# Binding an exposed strand edge on an exonuclease

The exposed edge of a β-sheet poses a particular chemical problem. Its backbone offers hydrogen bonds that water already satisfies, so a binder must replace that water while also fitting the greasy and charged side chains nearby. Here the edge belongs to an exonuclease from Methanopyri, possibly one domain of it, and the partner is a 64-residue minibinder. All structures and binding effects described are computed estimates that only experiments could confirm.

Target sequence: MPITVVYHNVHSPRKVEEMARTAVGFGAKRFVVSRALGSAAQEGVPAAQLACLEGDVDFMVFSDLKEALRVLEPDRVYMAEDAEHGGSRPFDPSEVADRLRDGEEVVFVFGSSRPGLSKRELELGDEAVYVGSEGNIGEVGALAIVLWSLSRELGEEG

Starting binder: RKYKVEIEPEEDKVKIKVFDEDGKQRILYYLEKDSDVYKSLNPDDLFGINFKLDENGEYVVEID

The binder's third strand pairs with the target strand spanning D58 to F62, while its first helix and a later loop meet the target helix that includes A41 and L53. Below, target residues are labelled as such, and all others belong to the binder. Each variant is made from and compared with the current lead, which at first is the starting design.

## The end of the pairing strand and the helix

The first variant combines L31→F and E32→T at the end of the third strand. L31 rests against target V61, while E32 touches target S63 and hydrogen-bonds to it through the backbone. The pair is predicted to be very harmful. F31 lies against target S63 instead of V61, T32 keeps only the backbone bond, and L46 loses its bond to target Q49, although Y30 and I49 gain contacts. The larger ring may shift the binder's seating, but the two swaps cannot be judged separately.

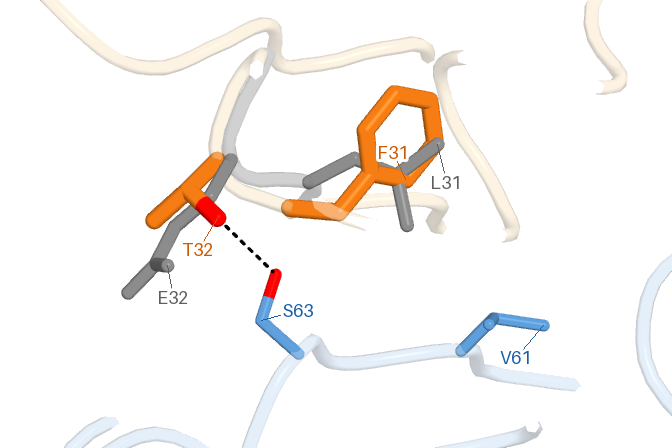
L31→F and E32→T, with old side chains in gray, new ones in orange, and target V61 and S63 in blue. Dashes in these pictures mark polar contacts in a single prediction; the description keeps to bonds found in a majority of the models.

In the helix, D36→W replaces an aspartate that touches target L37 and hydrogen-bonds to the backbone of target G38. By the model, this variant is less likely to bind. Tryptophan still meets target L37, but the hydrogen bond disappears and V37 loses contact with target A41. A small hydrogen-bond acceptor probably suits this target loop better than a bulky ring.

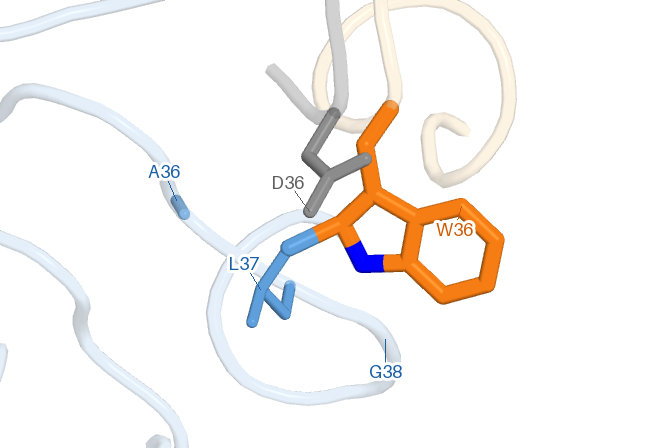
D36→W near target A36, L37 and G38, with the old binder laid onto the new pose.

## Along the pairing strand and its flanks

K24→Y and Q25→Y alter the loop leading into the third strand. K24 forms a salt bridge with target D58, and Q25 only grazes target D58 and M60. Together the swaps are predicted to boost binding, and both enter the current lead. Y24 lies against target D58 and hydrogen-bonds to it, Y25 covers target M60, and Y30 gains a backbone bond to target S63. Aromatic rings sit well against methionine, which may explain some of the gain, though neither tyrosine is tested alone.

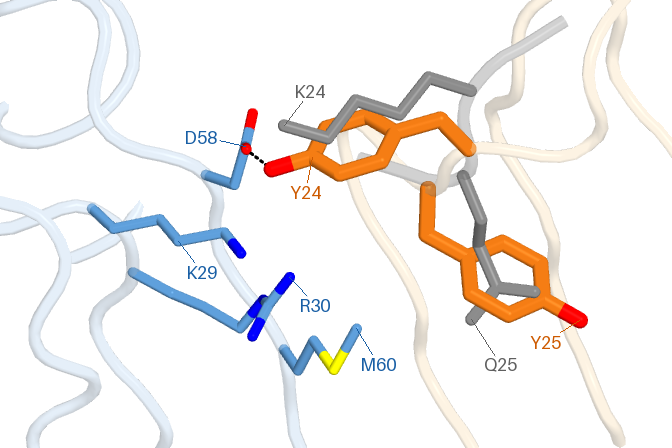
K24→Y and Q25→Y near target K29, R30, D58 and M60, with the old binder laid onto the new pose.

The next variant pairs E32→D, shortening the acid beside target S63, with S40→H, enlarging a helix residue that touches target Q42. Predicted binding is essentially unchanged, so neither is kept. D32 preserves the contacts with target S63 but sits near the like charge of target E67, while H40 reaches target A41 as well as Q42. These effects could be minor or could cancel.

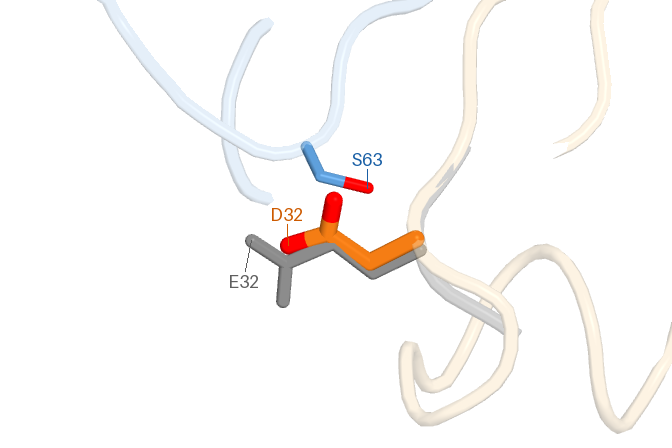
E32→D beside target S63.

Within the strand, I27→V comes with Y30→D. I27 leans on target L53, while Y30 makes backbone bonds to target V61 and S63 and lays its side chain against target F62, E67 and V71. The model makes this variant far less likely to bind. V27 touches target L53 and F59, but D30 retains only the bond to target V61 and the contact with target F62. K13 also loses its salt bridge to target E67. Putting a negative charge on a partly hydrophobic patch beside a glutamate is a plausible cause, although the valine may contribute.

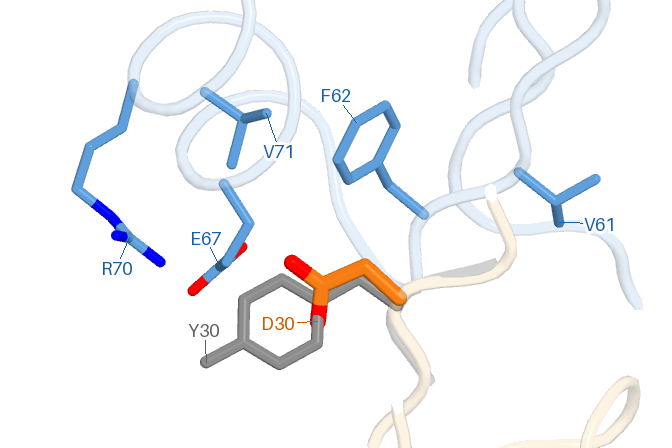
Y30→D among target V61, F62, E67, R70 and V71.

I27→V alone removes one carbon from the side chain that meets target L53. This is predicted to be harmful. Valine keeps that contact and adds target F59, but Y25 comes away from target M60, Y29 from target F59 and I49 from target L53. The cost may therefore lie in rearranged neighbours. Because it is smaller than that of the preceding pair, Y30→D probably adds damage of its own.

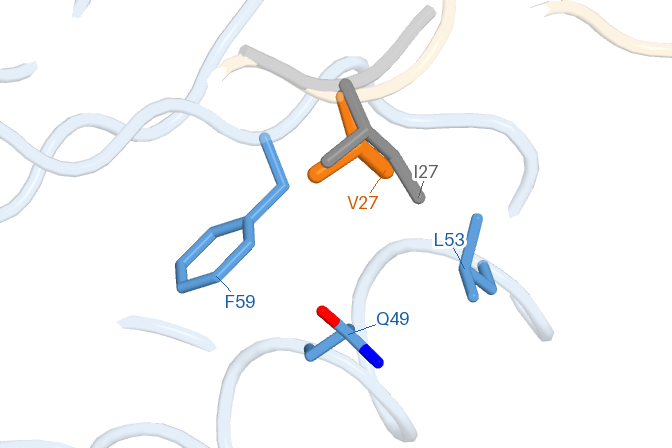
I27→V beside target Q49, L53 and F59.

L28→P changes the middle of the strand, where leucine makes backbone bonds to target F59 and V61 and nestles against target M60 and F62. Binding is predicted to diminish sharply. No reliable bound arrangement emerges, so there are no new contacts to inspect. Proline lacks a backbone NH and fits poorly within a regular strand, so it likely breaks the pairing.

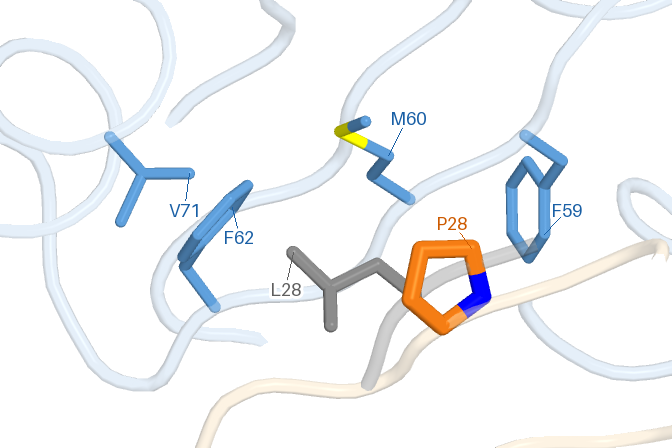
L28→P with target F59, M60, F62 and V71.

E32→D now appears by itself, at the position that touches target S63 and bonds to it through the backbone. The swap is predicted to be harmless, with no gain, and the current lead stands. Aspartate keeps both interactions, as seems reasonable for a bond that does not depend on side-chain length.

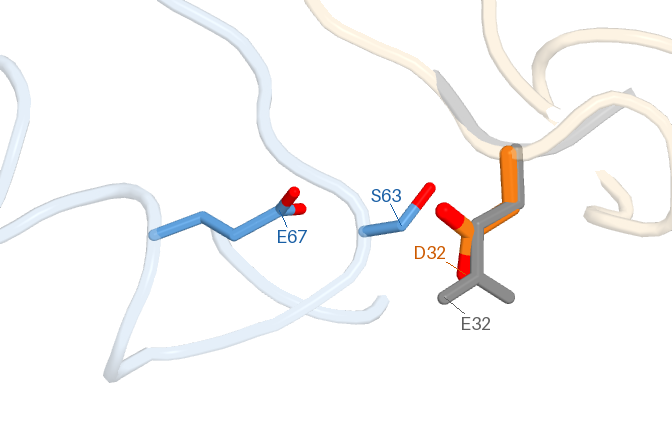
E32→D near target S63 and E67.

On the neighbouring second strand, K13→N replaces the lysine that forms a salt bridge with target E67. The model sees little difference, and lysine stays. Asparagine makes no lasting contact with the target, which suggests that the bridge is dispensable. Surface charges often gain little by pairing because water already solvates them well.

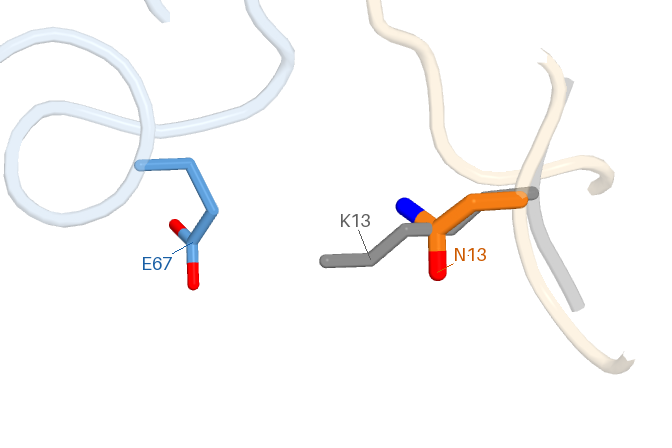
K13→N opposite target E67.

L31→I and S40→V put β-branched side chains at positions touching target V61 and Q42, respectively. Their predicted effect is neutral, and neither is carried forward. I31 holds on to target V61 and adds target F62, while V40 still meets target Q42. F47 loses a backbone bond to target Q49 at no evident cost. Unlike phenylalanine, isoleucine matches leucine in size, which may let it preserve the fit.

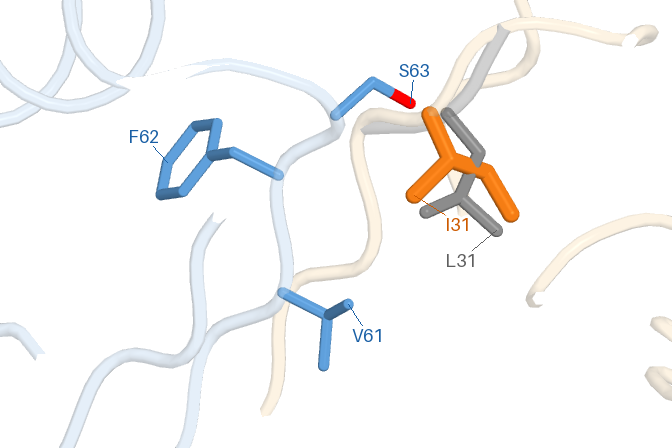
L31→I beside target V61, F62 and S63.

## The loop facing the target helix

F47→L changes a loop residue whose ring rests on target V45 and P46 and whose backbone bonds to target Q49. The swap is predicted to diminish binding greatly. Leucine merely brushes target P46 and Q49, and contacts gained by I27 and Y29 do not compensate. Hydrophobicity alone seems insufficient here: the patch probably needs the reach and flat face of the ring.

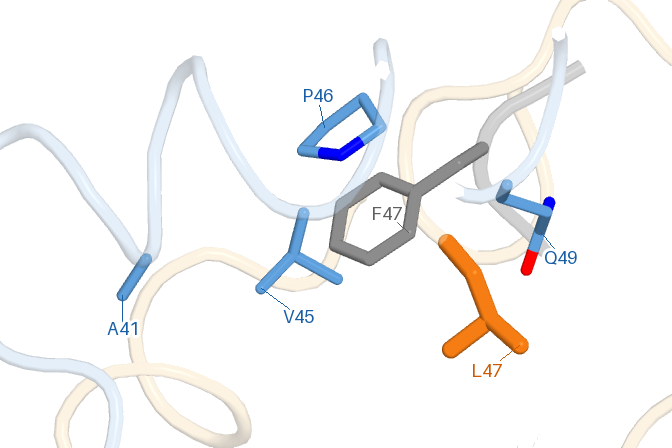
F47→L near target A41, V45, P46 and Q49.

Further along the loop, N50→P replaces a residue with no persistent target contact. This swap is predicted to be helpful, and it joins the two tyrosines in the current lead. Proline makes no steady contact either, and F47 loses its backbone bond to target Q49, so the contacts do not explain the gain. One possibility is that proline stiffens the loop in a useful shape.

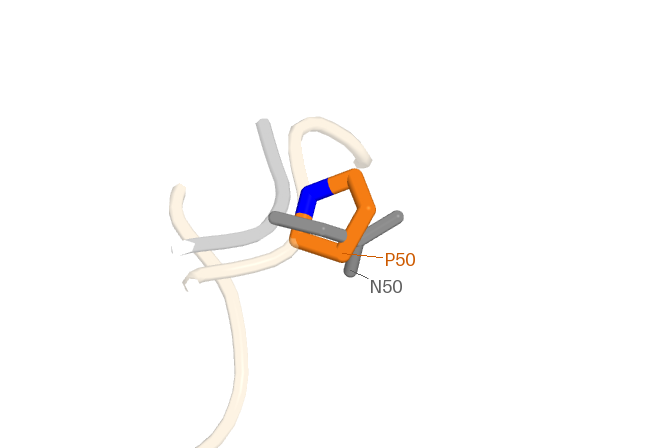
N50→P, with no target residue close enough to be drawn.

## Side chains of the strand and helix

I27→L and Y30→L place two leucines in the pairing strand. In the current lead, I27 touches target Q49 and L53. Y30 contacts target F62, E67 and V71, with a hydrogen bond to that glutamate in addition to its backbone pairing. The result is much less likely to bind, by the model, which finds no convincing placement for it. Leucine lacks both isoleucine's strand-favoring β-branch and tyrosine's ring and hydroxyl, so either swap or both could be responsible.

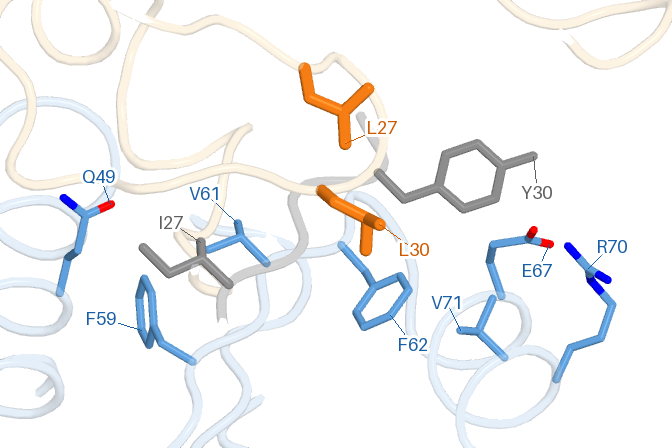
Y30→L and I27→L near target Q49, F59, V61, F62, E67, R70 and V71, with the variant laid onto the earlier design's pose.

Another variant joins I27→V, beside target Q49 and L53, to S40→H, where serine now only skims target A41 and Q42. Predicted binding stays about level, and the current lead is retained. V27 makes only glancing contacts, whereas H40 settles against target A41 and Q42. Given valine's earlier cost, either histidine offsets it or the proline-containing lead tolerates it better.

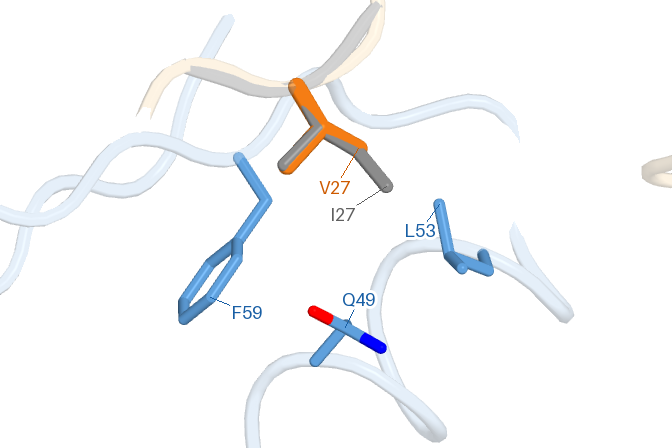
I27→V with target Q49, L53 and F59.

D36→H and V37→Y put rings at adjacent helix positions. D36 engages target L37 and the backbone of target G38, while V37 fits against target A41 and V61. The combination is predicted to be strongly harmful. H36 turns to target Q42, and Y37 adds target V45 to valine's contacts. Meanwhile F47 loses target V45, L31 loses target V61, and Y30 no longer rests on target E67. Tyrosine may crowd its neighbours, but the lost aspartate bond could matter too, as suggested by D36→W.

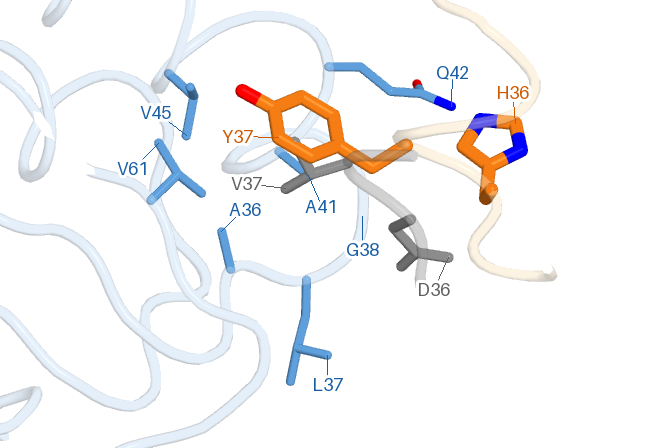
V37→Y and D36→H among target A36, L37, G38, A41, Q42, V45 and V61.

## Around the rim

K2→R exchanges one positive residue for another on the first strand, at a position without a stable target contact. It is predicted to be harmless but no improvement, and is not adopted. Arginine also stays clear of the target, and the contact shifts at Y24, R26 and I27 appear to have little net effect.

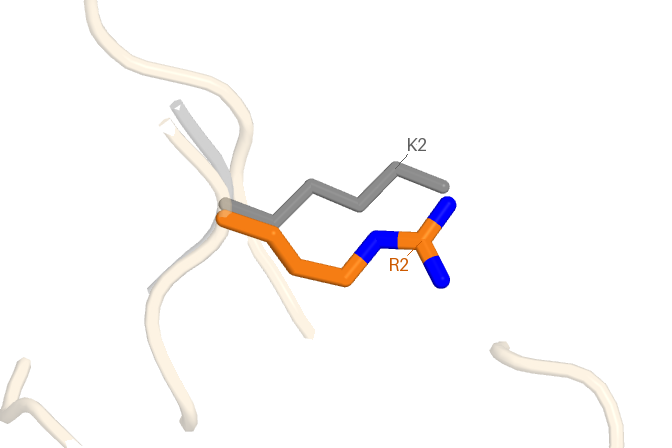
K2→R, with no target residue near enough to show.

S40→H is tried alone, replacing the serine that lightly brushes target A41 and Q42. By the model, binding is about as likely as before, so serine remains. Histidine makes fuller contact with both, and R26 gains a salt bridge to target D56. This position seems permissive, and it shows that added contact need not improve a prediction.

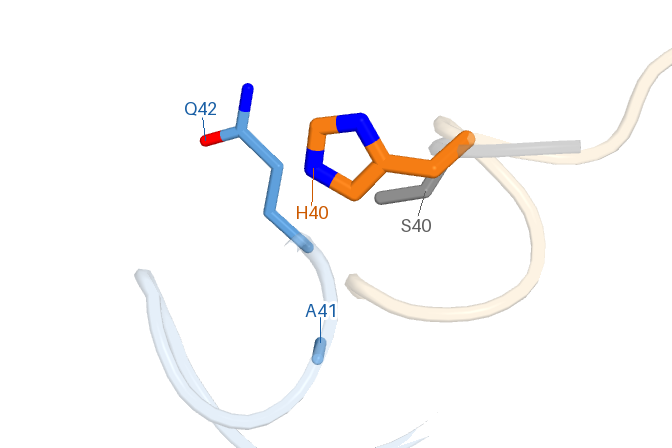
S40→H beside target A41 and Q42.

L46→V alters a loop residue that hydrogen-bonds to target Q49 through its backbone. The swap is predicted to diminish binding. That bond survives, and Y24 and S40 even gain contacts, so the interface offers no clear explanation. A β-branched side chain may suit the loop's own shape or packing less well.

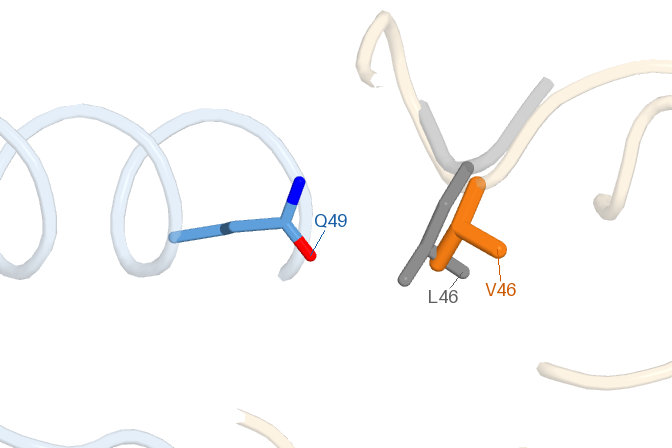
L46→V next to target Q49.

## The interface as a whole

The best design overall carries K24→Y, Q25→Y and N50→P. By the model, it is more likely to bind than the starting design, and its interface is confidently predicted.

Final binder: RKYKVEIEPEEDKVKIKVFDEDGYYRILYYLEKDSDVYKSLNPDDLFGIPFKLDENGEYVVEID

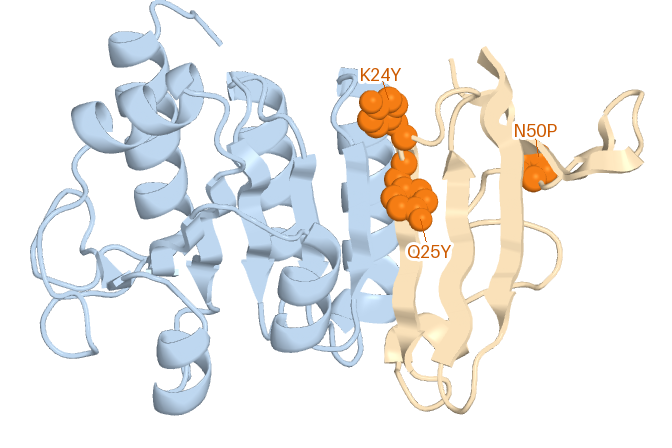
The final complex, with the target in pale blue, the binder in pale orange and side chains that differ from the start as orange spheres.

The predictions favor an unbroken strand from R26 to E32, hydrogen-bonded to target F59, V61 and S63. Along it, they favor isoleucine at 27, leucine at 28, tyrosine at 30 over target F62, E67 and V71, and a leucine-sized aliphatic residue at 31. R26, with its salt bridge to target D58, and Y29, against target V45, F59 and V61, also look central, though neither is varied.

Beside the strand, the predictions favor a small acceptor at 36, a compact hydrophobic residue at 37 and an aromatic ring at 47 over target V45 and P46. In the loops, they prefer leucine at 46, proline at 50 and the tyrosine pair at 24 and 25, of which Y25 keeps a steady contact, with target M60. Positions 2, 13 and 40 tolerate the swaps tried, and position 32 accepts either acid. The modelled results argue against proline within the pairing strand, giving up the rings at 30 or 47, and adding bulky rings at 31, 36 or 37, although the evidence at 30, 31 and 37 comes from paired swaps.